# Mutating a nanobody against a RelE/StbE family toxin

The target was a type II toxin-antitoxin system mRNA interferase toxin of the RelE/StbE family, from Candidatus Methanofastidiosa.

Target sequence: MYQIDIPSSCKKDIKNADTESKKRLKKVITFLMDDPYNGKPLRYELKGIWSIRVGKYRLTYEIIDNIVRLRSFRLRKKVYDMKY

Starting nanobody, numbered sequentially along the chain: QVQLQESGGGLVQAGGSLRLSCAASGRTDDIAVMGWFRQAPGKEREFVAAITWSGKSTKYVDSVKGRFTISRDNSKNTVYLEMNSLKPEDTAVYYCGALVIDLKRFTLPSLYNYWGQGTQVTVSS

Predicted complex (target, then binder):
Amino acid sequence: MYQIDIPSSCKKDIKNADTESKKRLKKVITFLMDDPYNGKPLRYELKGIWSIRVGKYRLTYEIIDNIVRLRSFRLRKKVYDMKY
Amino acid sequence: QVQLQESGGGLVQAGGSLRLSCAASGRTDDIAVMGWFRQAPGKEREFVAAITWSGKSTKYVDSVKGRFTISRDNSKNTVYLEMNSLKPEDTAVYYCGALVIDLKRFTLPSLYNYWGQGTQVTVSS
Repeated sequence: MYQIDIPSSCKKDIKNADTESKKRLKKVITFLMDDPYNGKPLRYELKGIWSIRVGKYRLTYEIIDNIVRLRSFRLRKKVYDMKY
Repeated sequence: QVQLQESGGGLVQAGGSLRLSCAASGRTDDIAVMGWFRQAPGKEREFVAAITWSGKSTKYVDSVKGRFTISRDNSKNTVYLEMNSLKPEDTAVYYCGALVIDLKRFTLPSLYNYWGQGTQVTVSS
């Protein structure tokens, strides 16, 4: 199983999330401990970073040996071109 | 929080066609993946097809490839399953499921957060 590392910046993101999203994230973390490669790998400048959509949120993380390091847990932004 | 309503099931002869619909309501902005599953009597619910909410990625079980097409209508929060060349072995209750996490393994029914009540599809010889 992989170990989860949650840096202080990501702990802050999690604290700011609503209760339902925190529950969904806990379930996702359990899944990542089993198989972190089920997320979507990012490309180009973000190569090595992984992403999972969690409802309205996006979780990003890295996989370092047997450690899954969470990076951010933030609301997905809408594309602003619709309001111009 | 998300409500799903299937429609379009029925009785059809082998070789026939049906179109299933799944309308999503409520907190539909939470949805990342929509899937169709089916359950024959005495069997476990099995994966049929899934589509990401963006509409860019689809997946099918091998037994329905080339016969079934999953699609999404962004304007109506509705997912469709076009079923052609139907066979008796396609007989089952078809369930629509919604997944709030975009894991690559959309085929696992245990990951889906919301389910419709199902619609019966019966294919006669």

All structures and changes in binding described here were predicted by computation, and none was confirmed experimentally.

## Step 1: I101V

Ile101, in the nanobody's CDR3, packed against Val28 in a target helix. Shortening it to valine was computed to be favorable. Val101 kept the same contact, so the gain had no obvious source, although the smaller side chain may have fitted more easily. This variant became the parent, the design to which the next mutations were applied.

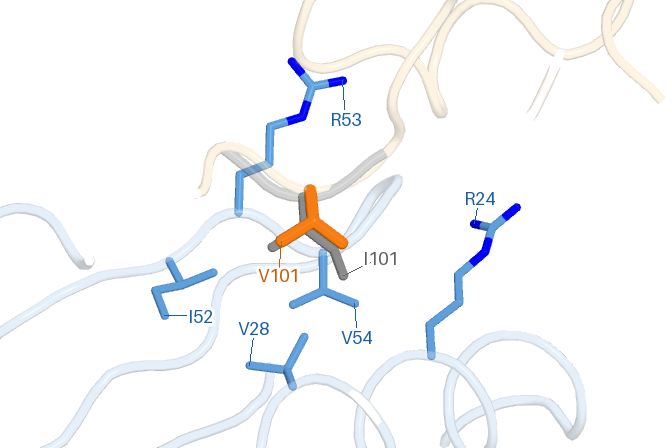
I101V near target Arg24, Val28 and Ile52 to Val54, with the old side chain gray, the new one orange and target residues blue. Only one of the repeated predictions is pictured each time, with dashes for its possible hydrogen bonds; the text counts only contacts that most of the models share.

## Step 2: D30R and V100Y

In CDR1, Asp30 formed a salt bridge with target Arg24. In CDR3, Val100 packed on that arginine and made a backbone hydrogen bond with target Gly55. Predicted affinity decreased sharply with both replaced, and no reliable binding pose emerged. Charge repulsion from Arg30 or crowding by Tyr100 could have been responsible. The parent was kept.

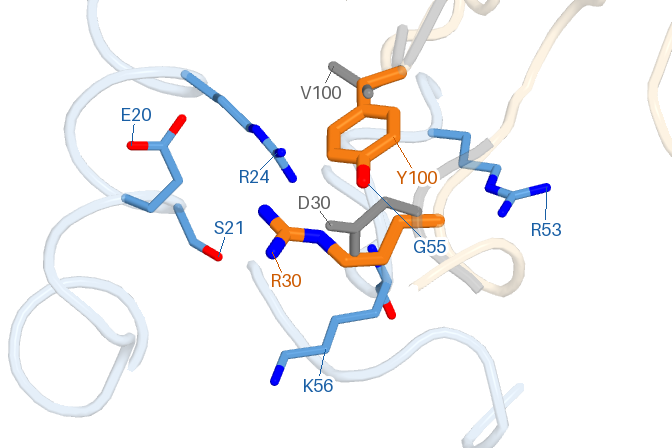
D30R and V100Y laid onto the parent's pose, near target Arg24, Arg53, Gly55 and Lys56.

## Step 3: R27K and R105E

Arg27 in CDR1 lay near the like-charged target Lys56, while Arg105 in CDR3 rested on target Phe31. The pair of mutations was predicted to improve binding, and both were carried forward. Lys27 made no lasting target contact, the backbone of Glu105 hydrogen-bonded to target Asn38, and nanobody Asp30 gained packing on Gly55. Less repulsion from this basic target was a plausible reason, but the two contributions could not be separated.

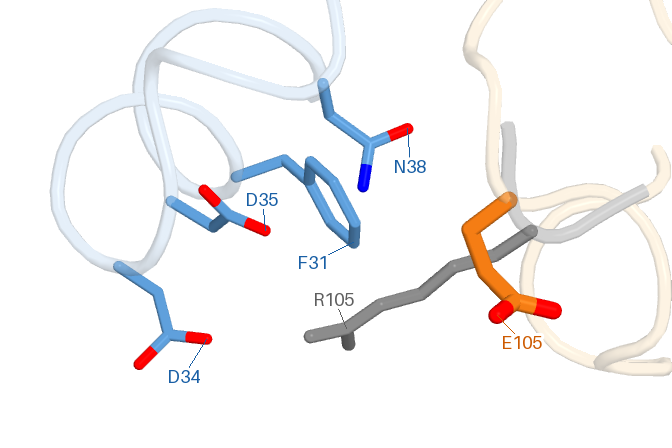
R105E beside target Phe31, Asp34, Asp35 and Asn38.

## Step 4: A32Y and V101F

Ala32 in CDR1 touched target Arg53, and Val101 sat against target Val28 and Val54. Introducing aromatic rings at both positions was predicted to be very damaging. The variant could not be placed convincingly on the target, perhaps because one or both rings were too large for the available space. Neither mutation was retained.

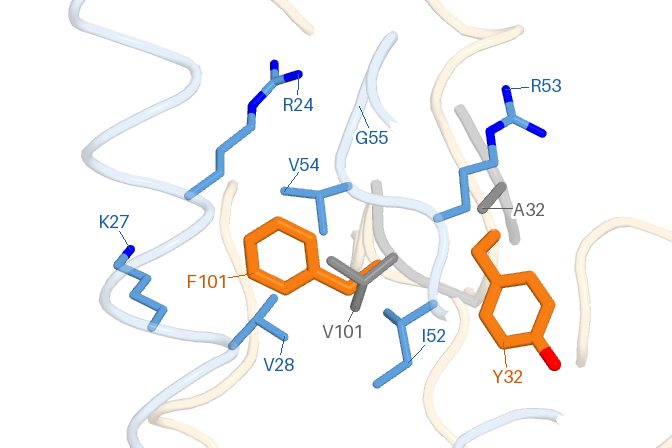
A32Y and V101F near target Val28, Arg53 and Val54.

## Step 5: S110W

Ser110 in CDR3 hydrogen-bonded through its backbone to target Lys27. With tryptophan here, the predicted effect was strongly negative, and the parent stayed unchanged. No dependable pose was obtained, so there were no new contacts to explain why this parent accommodated the large side chain so poorly.

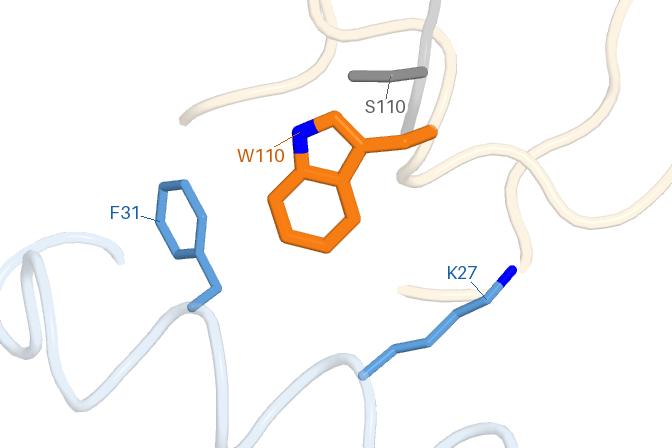
S110W beside target Lys27 and Phe31.

## Step 6: L99R and N113D

Of these two CDR3 residues, Leu99 had no persistent target contact and Asn113 only grazed target Lys27. Predicted affinity increased, making the double mutant the new parent.

Arg99 also lacked a stable contact, but Asp113 packed on target Arg24 and formed a salt bridge with it. Nanobody Asp30 released Arg24 and made a backbone hydrogen bond to Arg53. Nanobody Val100 and Leu108 gained packing on Gly55 and Phe31, respectively, while Lys104 lost a hydrogen bond to the backbone of target Tyr37. The new charge pair was a likely contributor, though an indirect role for Arg99 remained possible.

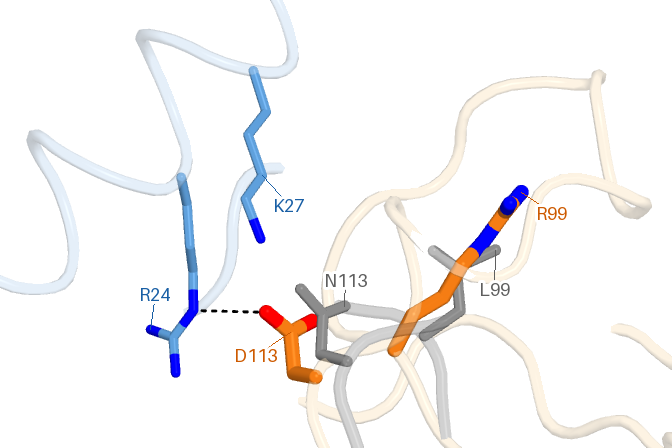
L99R and N113D near target Arg24 and Lys27.

## Step 7: D29A

Asp29 in CDR1 used its backbone to hydrogen-bond with target Arg53. Alanine was predicted to be tolerated, leaving binding about the same. The bond persisted, which suggested that the side chain mattered little. With no clear gain, the parent kept Asp29.

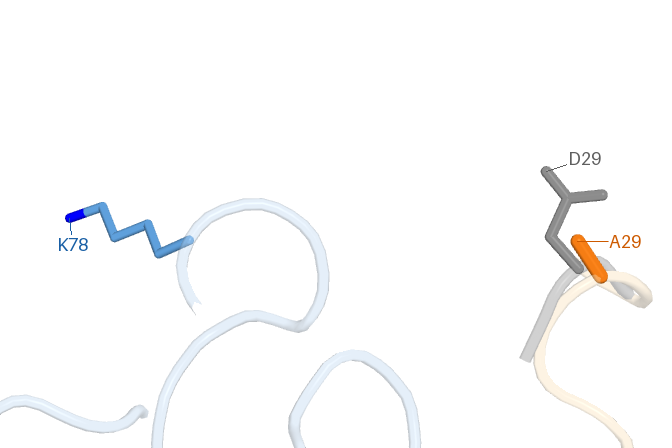
D29A with target Lys78.

## Step 8: D102H

Asp102 in CDR3 packed on Arg53 in a target strand and bonded to that residue's backbone through both its own backbone and its side chain. Histidine was computed to be highly unfavorable and was not adopted.

His102 kept the packing and the backbone pairing, but its side chain now bonded to Arg53 in a different way. Nanobody Leu111 gained contact with Phe31, while Asp30 lost its bond to Arg53, Val101 its packing on Val54, and Lys104 its backbone pairing with Asn38. The compact carboxylate had probably helped hold the loop in position.

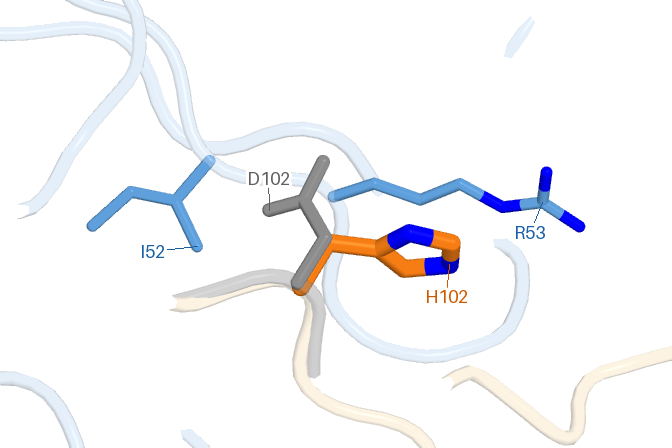
D102H beside target Ile52 and Arg53.

## Step 9: D30S and D113I

Nanobody Asp30 made a backbone hydrogen bond to target Arg53, packed on Gly55 and formed a salt bridge with Arg76. Asp113 was paired with target Arg24. Replacing both was predicted to impair binding severely, and no credible pose remained. Losing the negative partners of these arginines was the likely cause, although neither mutation could be blamed alone. Both aspartates stayed.

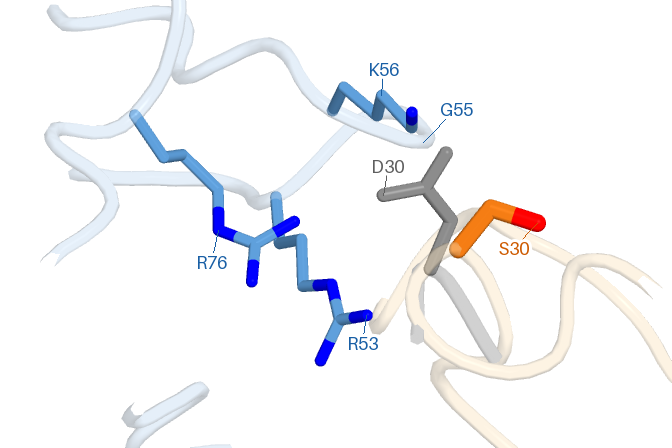
D30S near target Arg53, Gly55, Lys56 and Arg76.

## Step 10: E105R and D113N

These mutations restored two starting residues. Glu105 had touched target Phe31 and Asn38, and Asp113 had bridged to Arg24. Predicted affinity decreased greatly, so the parent was retained.

Arg105 formed a salt bridge with target Asp34, whereas Asn113 made no sustained contact. Nanobody Asp30 returned to Arg24 and lost its contacts with Arg53 and Gly55. The new salt bridges apparently could not compensate for removing two acidic side chains facing a basic target.

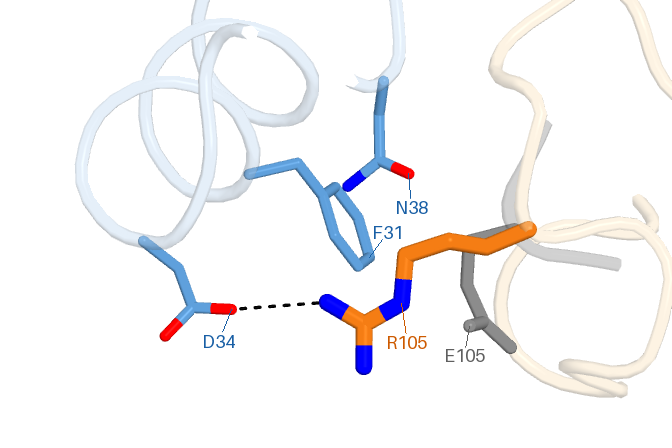
E105R beside target Phe31, Asp34 and Asn38.

## Step 11: S110W

Ser110 still made a backbone hydrogen bond to target Lys27, now in a parent containing Arg99 and Asp113. This time tryptophan was predicted to be advantageous, and it was carried forward.

Trp110 preserved the hydrogen bond and added packing on target Lys27 and Phe31. An indole ring suits both the hydrocarbon part of a lysine and a neighboring aromatic ring. Since only L99R and N113D distinguished this parent from that of step 5, they may have positioned CDR3 so that the ring could fit.

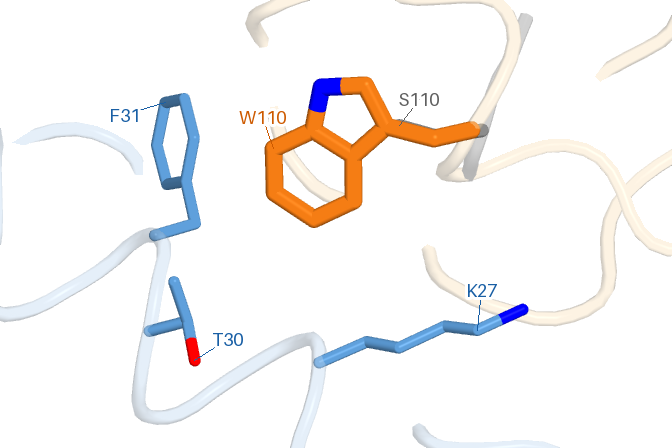
S110W near target Lys27, Thr30 and Phe31.

## Step 12: D102E and L103F

Asp102 bonded to the backbone of target Arg53, and its CDR3 neighbor Leu103 nestled among target Phe31, Asn38 and Ile52. Enlarging both had a strongly negative predicted effect and left no trustworthy pose. Charge and hydrophobic character were conserved, so the likely problem was size or shape at one or both positions. The variant was dropped.

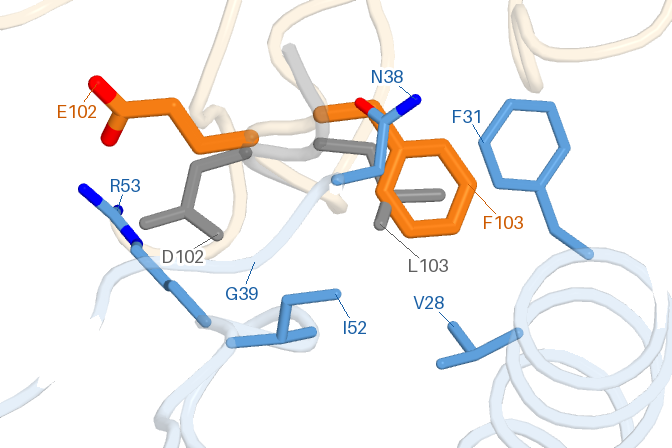
D102E and L103F near target Phe31, Asn38, Ile52 and Arg53.

## Step 13: D113W

Asp113 supplied the salt bridge to target Arg24. Tryptophan in its place was predicted to be severely damaging, and the parent was kept.

Trp113 packed on target Arg24 and Lys27, and nanobody Ile31 and Ala32 gained contacts with Arg53. However, Asp30 left Lys56 and Arg76 to pair with Arg24, and Trp110 lost its hydrogen bond to Lys27. Added packing seemed a poor substitute for the charge at position 113.

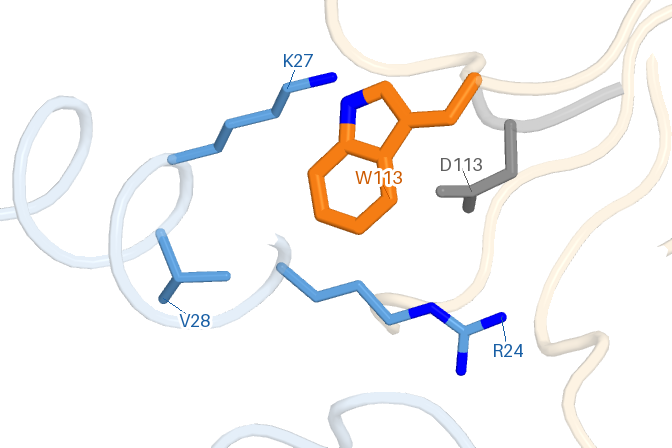
D113W near target Arg24, Lys27 and Val28.

## Step 14: E105L

Glu105 packed on target Phe31 and made a backbone hydrogen bond to Asn38. Leucine was computed to be very unfavorable and was discarded. It retained both contacts, so local interactions did not explain the result. Elsewhere, nanobody Ile31 gained a backbone bond to Arg53 and Asp30 lost its salt bridge with Arg76. Glutamate may have helped through longer-range attraction to the positively charged target.

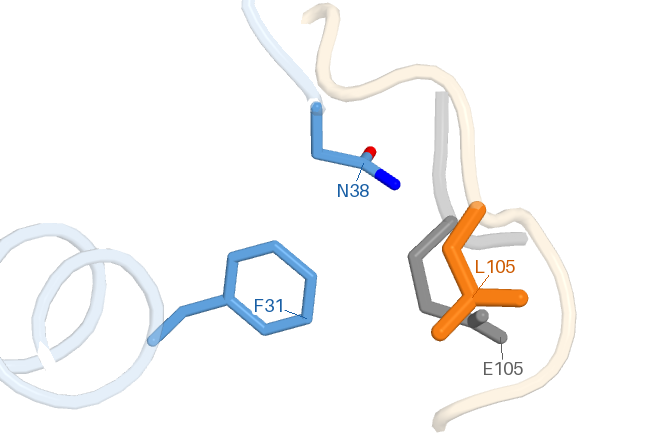
E105L beside target Phe31 and Asn38.

## Step 15: D30Y and L103F

Asp30 contacted target Arg53, Gly55, Lys56 and Arg76, while Leu103 lay against Phe31, Asn38 and Ile52. The two aromatic replacements were predicted to impair binding greatly, with no well-supported pose, and neither was kept. The lost salt bridge to Arg76, crowding at either site, or both could have accounted for this.

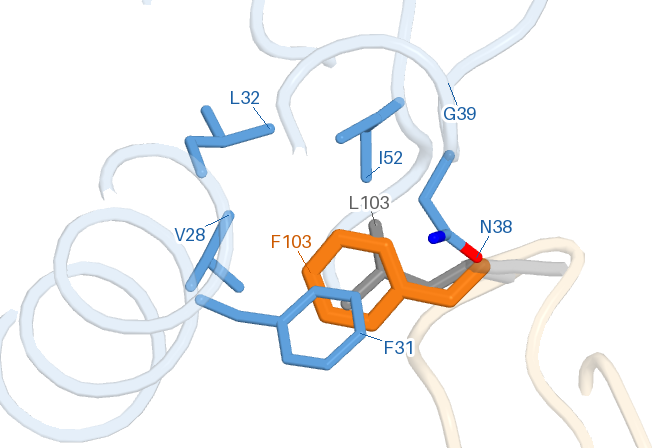
L103F among target Val28, Phe31, Asn38 and Ile52.

## Step 16: D113T

Threonine offered a small, polar but uncharged replacement for Asp113, the partner of target Arg24. Predicted affinity decreased steeply, leaving the parent in place. Thr113 only brushed Arg24, and a new backbone bond from nanobody Ile31 to Arg53 did not compensate. Together with D113W, this pointed to negative charge as the important property here.

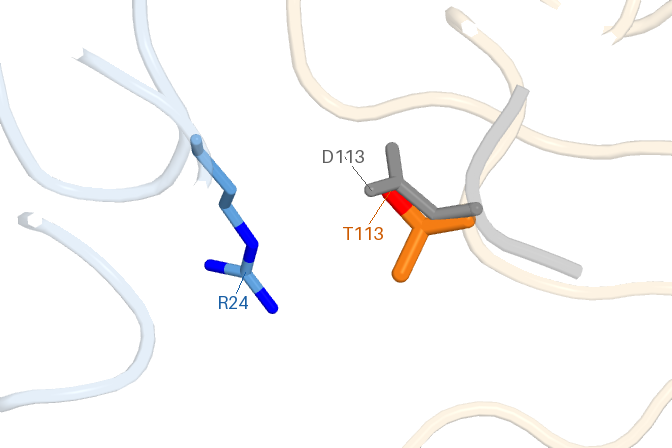
D113T beside target Arg24.

## The final design and the target's preferences

The best design came from step 11 and carried R27K, L99R, I101V, R105E, S110W and N113D. Its predicted binding was far better than that of the starting nanobody, and its interface was modeled with confidence.

Final sequence: QVQLQESGGGLVQAGGSLRLSCAASGKTDDIAVMGWFRQAPGKEREFVAAITWSGKSTKYVDSVKGRFTISRDNSKNTVYLEMNSLKPEDTAVYYCGARVVDLKEFTLPWLYDYWGQGTQVTVSS

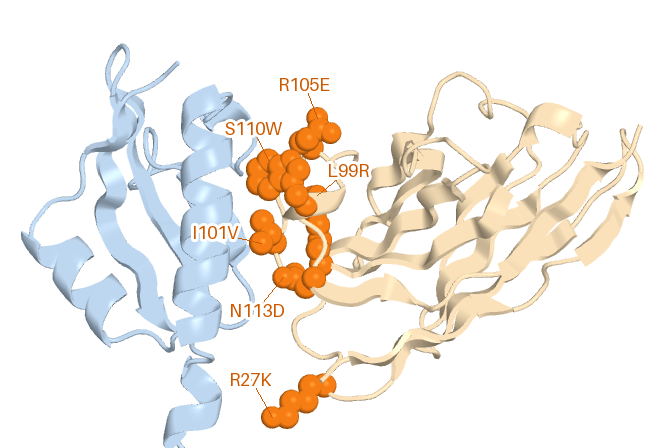
The whole final complex, with the target pale blue, the nanobody pale orange and side chains that differ from the start as orange spheres.

The predictions favored well-placed acidic residues on the nanobody. Single mutations supported Asp113 opposite target Arg24, Asp102 against the backbone of Arg53, and Glu105 near Phe31 and Asn38. Asp30, paired with target Arg76, also appeared worth keeping, although it was only ever changed alongside another residue. Position 29 contributed through its backbone and accepted alanine.

Between these polar contacts, the favored designs used aliphatic side chains: Val100 on target Arg24 and Gly55, Val101 on Val28, and Leu103 among Phe31, Asn38 and Ile52. Backbone bonds from nanobody residues 100, 102 and 104 tied CDR3 to target Gly55, Arg53 and Asn38. A large ring was favored at position 110, against target Lys27 and Phe31, but only with Arg99 and Asp113 present.

The predictions argued against removing the key negative charges, even in exchange for more packing. They also argued against aromatic residues at nanobody positions 30, 32, 100, 101 and 103, with the caution that each was tested only as part of a double mutation.